# Mutating a minibinder against a Mesorhizobium protein

The target is a glycosyltransferase subfamily 4-like N-terminal domain-containing protein from an unclassified Mesorhizobium. The binder has 69 residues.

Target sequence: MRFGIAISNLSTFGGLQRDCLSIARNIVAAGHEVTILTTEIRGSIADPGCSIQIVDTNNRTNPGRDIALGAALKAHRQGFDRIIGFNKLPMLDIYYSGDRSYAKIKTGAWRPFSPRHRTQMRLEQLCFSPSSRTSLIMLTERQQNEYQSVWKTPESRFRRISPNLDPARRMPHLRTDGTRERRRWRHFPTRSGWWWASCLSAAWAAA

Starting binder: MTEKEFEKYIKKLQGLSPEKAVELYRKMKKKGPFSAITIKFHKDENGETRADIGPEKLKDLEKLAKILD

The site is an exposed target strand, Ser51 to Val55, with neighboring loops carrying Glu40, Ile41, Gly43, Asp47 and Asp56. The binder's first strand pairs with it, while its second helix lies against the loop around target Ile41. All structures and binding effects here are computed, not measured.

## I37W

Problem: After I37W, is the binder predicted to bind more or less avidly?

Solution: Less avidly, it seems, so the starting binder remains the working design. Like isoleucine, tryptophan at this first-strand position pairs its backbone with target Ile54 and packs against it. However, binder Tyr25 loses its hydrogen bond and packing with target Ile41, which binder Val22 and Arg26 now contact. The bulky ring may disturb the neighboring helix.

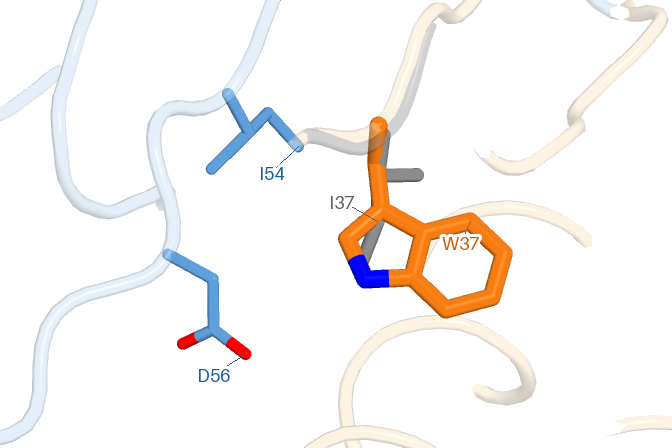
I37W beside target Ile54 and Asp56, with the old side chain gray, the new one orange and target residues blue. Here and below, any dashes link polar atoms that lie close in one sampled model; the text goes by what most predictions agree on, which may be fewer bonds.

## I10V, R26F, K29R and T49S

Problem: True or false: I10V, R26F, K29R and T49S together would boost predicted affinity.

Solution: True, computed affinity rises, and this becomes the working design. On the binder's second helix, Phe26 packs against target Gly43, replacing arginine's backbone hydrogen bond; glycine leaves room for a flat ring. Binder Arg29 trades lysine's salt bridge with target Glu40 for packing there and a hydrogen bond to target Thr39's backbone. Binder Ser49 keeps threonine's contacts with target Asp47, and Val10 makes no lasting contact. The pose shifts, and no single mutation can be credited.

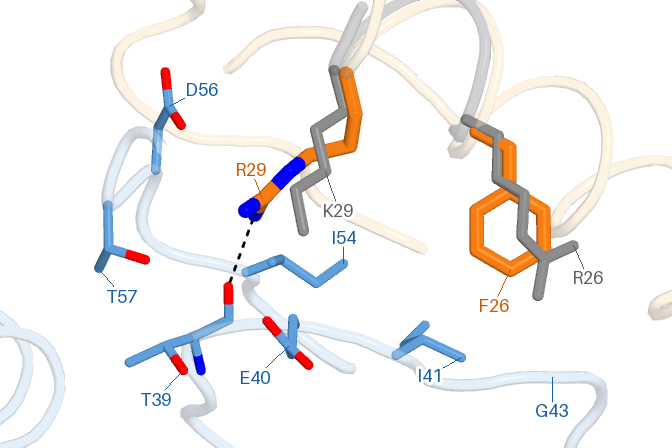
K29R and R26F near target Thr39, Glu40 and Gly43.

## R29N, F34R, I37W and S49R

Problem: True or false: combining R29N, F34R, I37W and S49R strengthens modelled binding.

Solution: False; predicted binding gets much weaker. The short Asn29 loses target Thr39 and Glu40, and Arg34 gives up a backbone hydrogen bond to target Asp56. Binder Arg49 forms a salt bridge with target Asp47, but binder Lys43 loses its own. Trp37 again coincides with the loss of binder Tyr25's hydrogen bond.

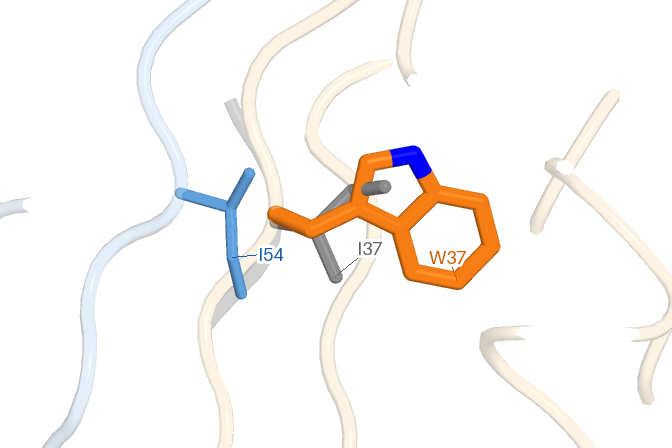
I37W beside target Ile54.

## E56D

Problem: Should the E56D mutant be considered a downgrade from the working design?

Solution: No, it is predicted to be a lateral move and is not kept. The binder's loop glutamate only grazes target Gln53 and His76. In a shifted pose, the shorter aspartate rests against target Trp195, apparently exchanging one minor contact for another.

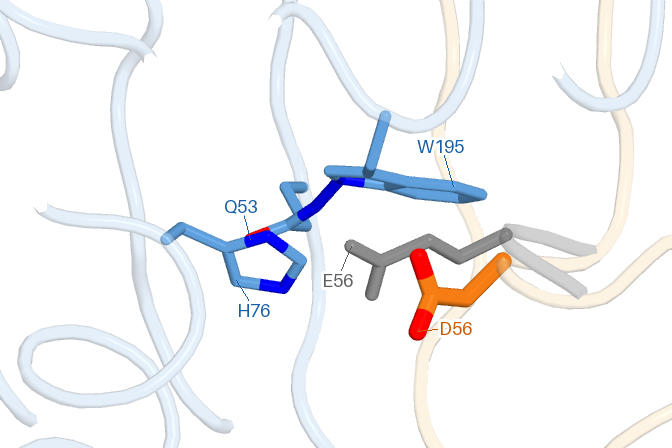
E56D with target Gln53, His76 and Trp195, the old binder laid onto the new pose.

## F26K, H42F, S49T and A51V

Problem: Suppose F26K, H42F, S49T and A51V were introduced. What would happen to binding?

Solution: It is predicted to weaken sharply. Lys26 loses the ring's packing on target Gly43, and Thr49 only brushes target Asp47. Neither Phe42 nor Val51, on the binder's strands, holds a contact. As the pose moves, binder Ile37 loses its packing and Lys43 its salt bridge. Threonine bonded to target Asp47 in the starting binder, so S49T alone is an unconvincing culprit.

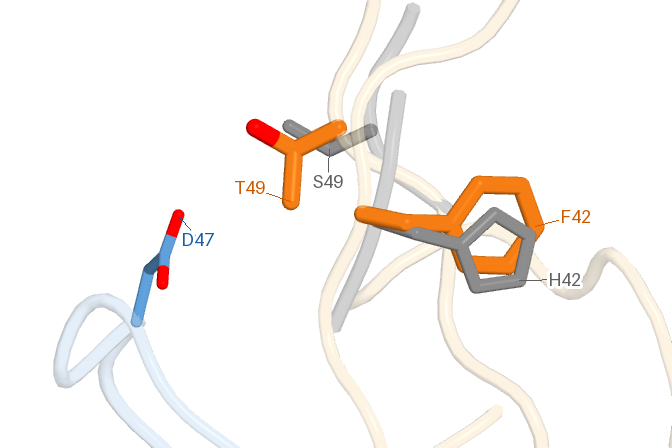
S49T and H42F near target Asp47, the old binder laid onto the new pose.

## Y25V, P33Q, F41L and E56I

Problem: Is binding preserved, improved or reduced following Y25V, P33Q, F41L and E56I?

Solution: Greatly reduced, by prediction. Binder Val25 still touches target Ile54 but lacks tyrosine's reach and hydroxyl, losing target Ile41. Binder Leu41 makes only glancing contacts where phenylalanine covered target Asp47, Pro48 and Ile52. The two loop mutations replace residues that scarcely touched, so the lost rings are the likelier cause.

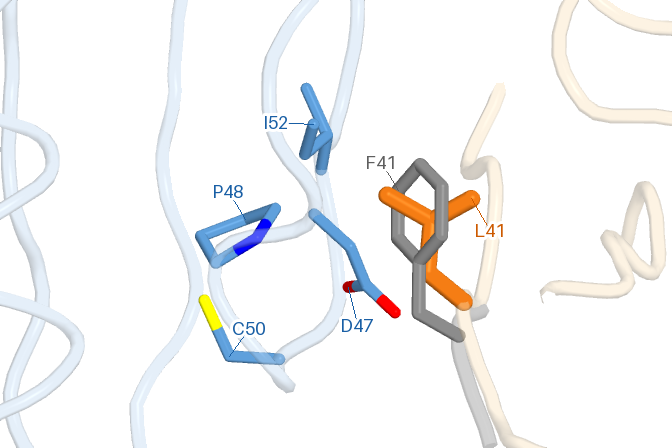
F41L beside target Asp47, Pro48, Cys50 and Ile52.

## F26Q, F34N, K43Y and E56G

Problem: After F26Q, F34N, K43Y and E56G, does the binder bind more or less avidly?

Solution: Far less avidly, the model suggests. Gln26 swaps packing on target Gly43 for a hydrogen bond to target Ile41's backbone, while binder Tyr25 loses its bond there. Uncharged Tyr43 cannot keep lysine's salt bridge with target Asp47. Asn34 retains the backbone bond to target Asp56, and Gly56 has no stable contact. Losses at both target loops may add up.

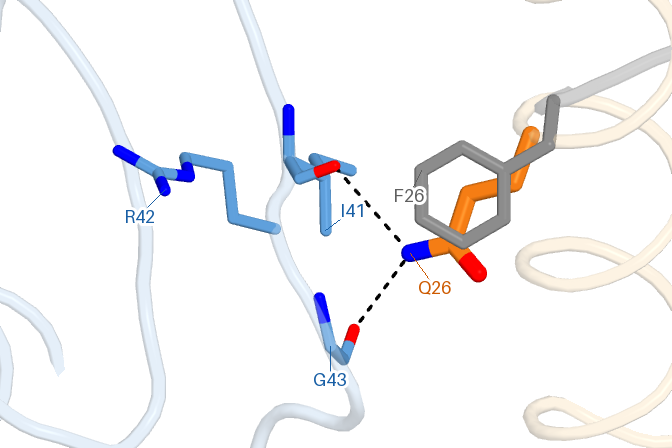
F26Q near target Ile41, Arg42 and Gly43.

## F26L, F34M, I39F and S49A

Problem: True or false: F26L, F34M, I39F and S49A would boost predicted affinity.

Solution: False; it falls steeply. Binder Phe39 keeps its strand pairing and spreads over target Ile41, Ile52 and Ile54, while Met34 adds packing on target Asp56. But Leu26 hardly reaches target Gly43, and Ala49 has no hydroxyl for target Asp47. Binder Tyr25 and Arg29 lose hydrogen bonds, and Ile37 its packing. The larger Phe39 may gain contacts at its neighbors' expense.

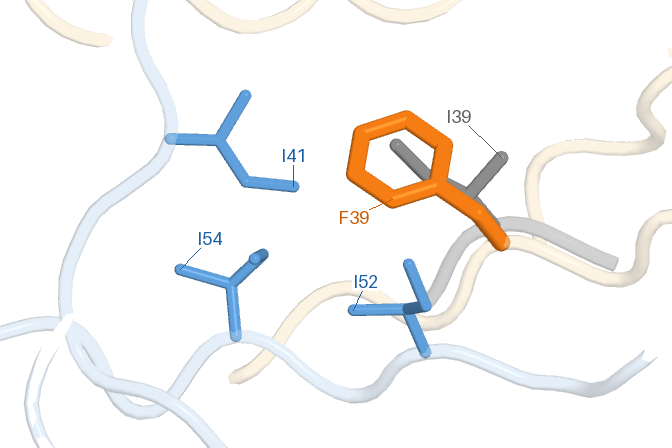
I39F against target Ile41, Ile52 and Ile54.

## K40E and F41V

Problem: True or false: K40E with F41V strengthens modelled binding.

Solution: False; predicted binding is much weaker, and the mutant cannot be reliably placed on the target. Binder Lys40 only skimmed target Ser51, whereas Phe41 had three packing partners. Valine is probably too small to replace it, though the added negative charge near target Asp47 could also matter.

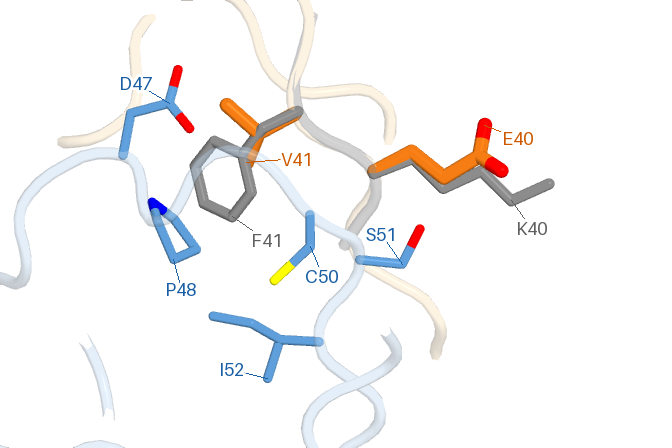
F41V and K40E laid onto the earlier design's pose, near target Asp47, Pro48, Ser51 and Ile52.

## Y25H, R29N, I39Y and K43R

Problem: Should the mutant with Y25H, R29N, I39Y and K43R be considered a downgrade?

Solution: Yes, a large predicted downgrade, with no trustworthy bound arrangement. The original residues engaged target Ile41, Glu40, Ile54 and Asp47, respectively. Arg43 conserves charge, but His25 and Asn29 shorten the helix's reach, and Tyr39 adds bulk to the paired strand. Their effects cannot be separated.

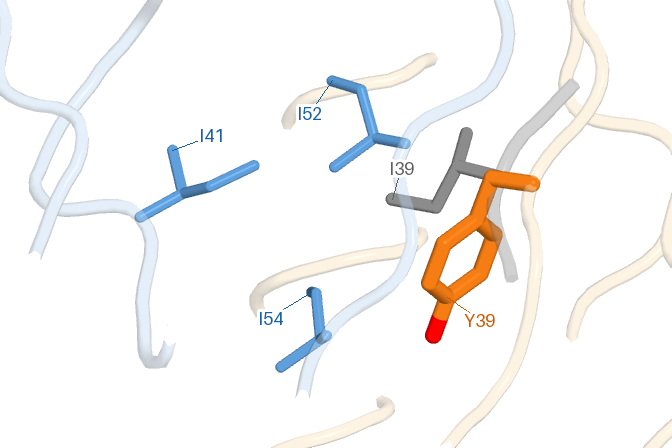
I39Y near target Ile41, Ile52 and Ile54.

## F41K

Problem: Suppose F41K alone were introduced. What would happen to binding?

Solution: It would probably weaken drastically; the prediction settles on no convincing pose. Lysine might seem to suit target Asp47, but it removes the ring that also covers target Pro48 and Ile52. Together with the leucine and valine mutants, this suggests the spot needs a broad nonpolar face.

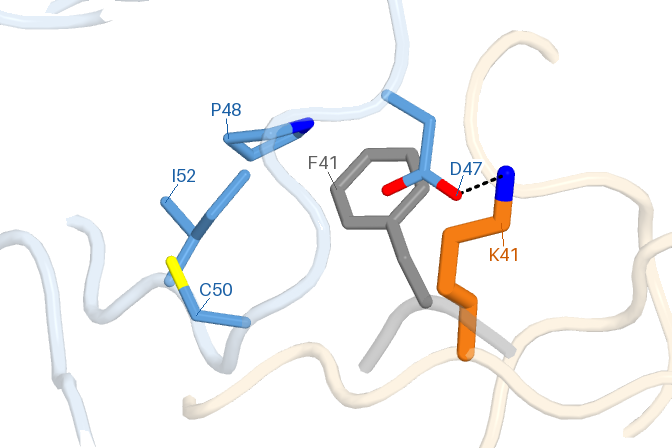
F41K near target Asp47, Pro48, Cys50 and Ile52.

## V22I and K40R

Problem: Is binding preserved, improved or reduced following V22I and K40R?

Solution: Improved, by prediction, and both mutations enter the working design. On the second helix, Ile22 packs against target Ile41, which the smaller valine only brushed. On the first strand, Arg40 goes from lysine's faint contact with target Ser51 to packing on target Trp194; arginine's flat, charged tip suits aromatic rings. Either or both may explain the gain.

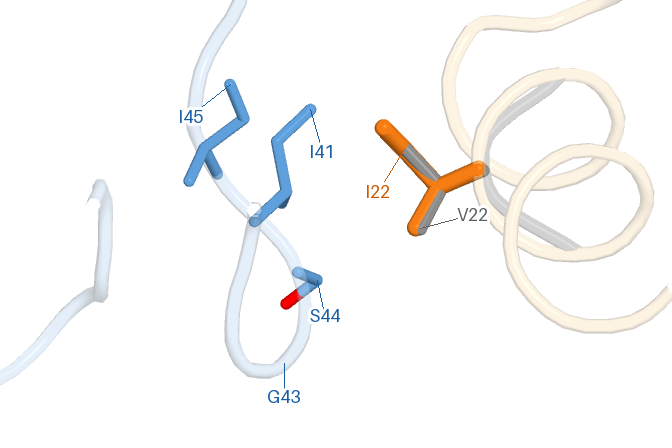
V22I near target Ile41, Gly43 and Ile45, the old binder laid onto the new pose.

## V10T, Q14E, R29K and L58P

Problem: After V10T, Q14E, R29K and L58P, does the binder bind more or less avidly?

Solution: Less avidly, the prediction says. In the working design, binder Val10 and Gln14 now pack on target Trp196; the more polar Thr10 and charged Glu14 do not. Lys29 makes a salt bridge with target Glu40 but gives up arginine's hydrogen bonds to the backbones of target Thr39 and Asn58. Pro58 loses a faint contact with target Trp195 and may strain the binder's third helix.

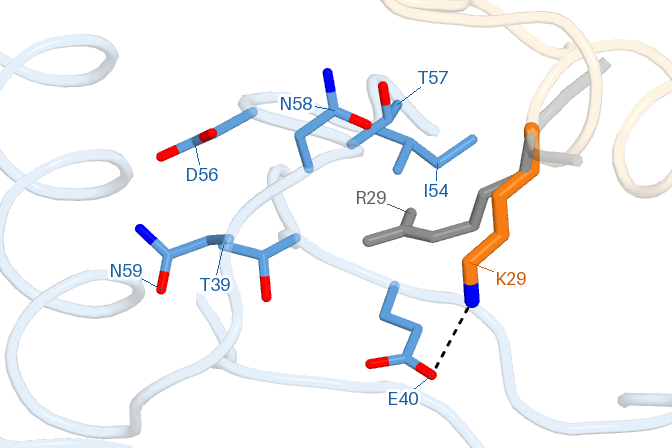
R29K among target Thr39, Glu40, Thr57 and Asn58.

## I37Y

Problem: True or false: I37Y would boost predicted affinity.

Solution: False; it goes down. Tyrosine keeps both contacts with target Ile54 but packs on target Asp56 instead of Thr57. In the shifted pose, binder Arg29 gains two salt bridges, yet binder Ile39 loses its packing on target Ile54 and Phe34 a backbone hydrogen bond. As with tryptophan, a ring here seems to unsettle neighboring contacts.

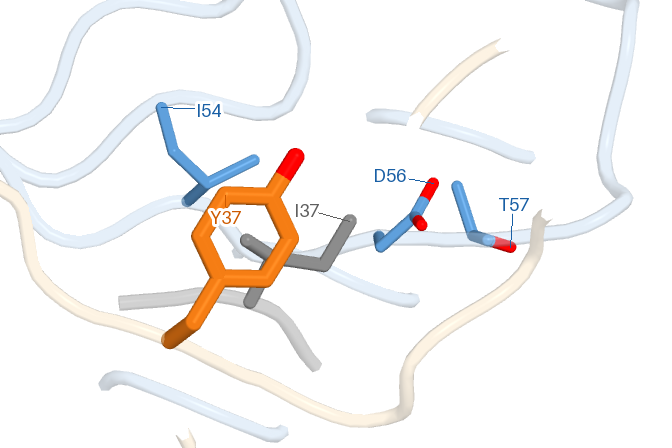
I37Y beside target Ile54, Asp56 and Thr57.

## S35W and I37H

Problem: True or false: S35W with I37H strengthens modelled binding.

Solution: False; predicted binding gets weaker. Trp35, in the binder's loop, makes only a fleeting contact, as serine did. His37 holds target Ile54 but loses Thr57, as do binder Arg29 and Phe34, and binder Lys43's salt bridge disappears. This fits a preference for isoleucine at position 37, though Trp35 may share responsibility.

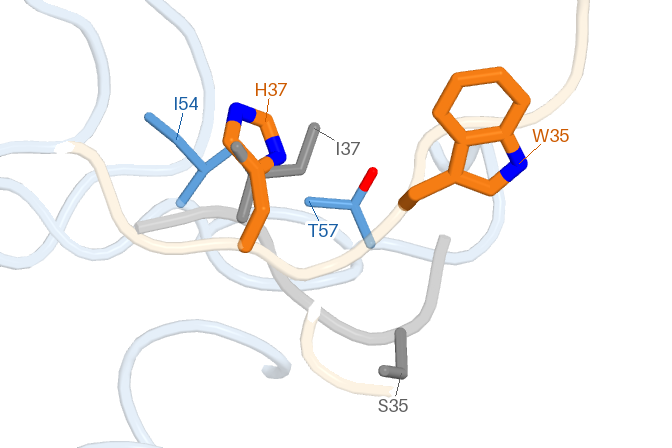
I37H and S35W near target Ile54 and Thr57.

## G54I

Problem: Should the G54I mutant be considered a downgrade from the working design?

Solution: No, it is a large predicted upgrade and is kept. Neither glycine nor isoleucine at this position in the binder's second strand holds a target contact. The pose shifts: binder Arg29 leaves target Thr39 and Thr57, gaining a salt bridge with target Glu40 and a backbone hydrogen bond to target Arg60, despite their like charges. These exchanges do not clearly explain the gain. Isoleucine favors strands and may stiffen this one.

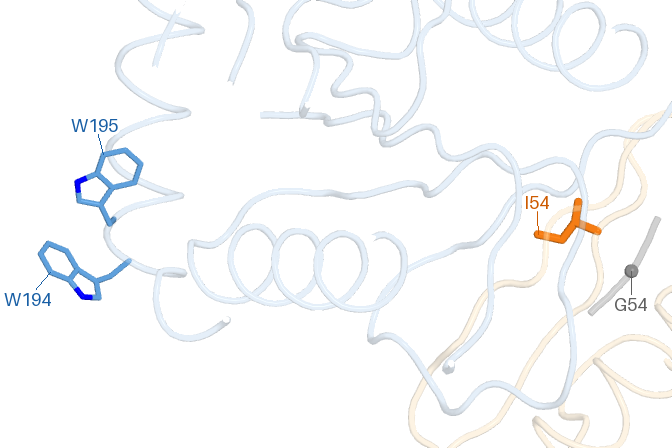
G54I with target Trp194 and Trp195.

## What this target wants from a binder

The best design carries I10V, V22I, R26F, K29R, K40R, T49S and G54I. Its interface is confidently modelled, and its predicted binding far exceeds the starting binder's.

Final binder: MTEKEFEKYVKKLQGLSPEKAIELYFKMRKKGPFSAITIRFHKDENGESRADIIPEKLKDLEKLAKILD

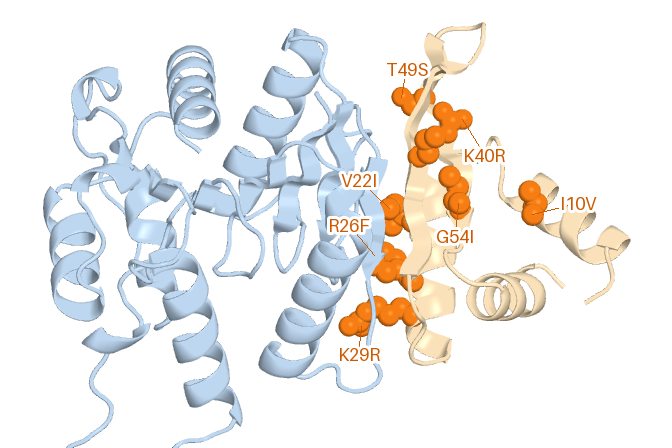
The final complex, with the target pale blue, the binder pale orange and side chains that differ from the start as orange spheres.

The predictions favor a binder strand paired with target Ile52 and Ile54 through isoleucines at binder positions 39 and 37, extended by backbone bonds from Phe34 and Ser35 to target Asp56. At one end, binder Phe41 covers target Asp47, Pro48 and Ile52, and a small hydroxyl side chain at binder position 49 bonds to that aspartate.

On the helix, they favor Tyr25 against target Ile41 and Ile54, Phe26 over target Gly43, and a long, positive Arg29 beside target Glu40, although these were only tested in combinations. Ile22 and Arg40 help as a pair, and isoleucine at binder position 54 appears to help indirectly.

They disfavor rings at binder position 37, probably also at 39, and replacing Phe41 with a smaller or charged residue. An added salt bridge or extra packing seldom appears to pay when it displaces these core contacts.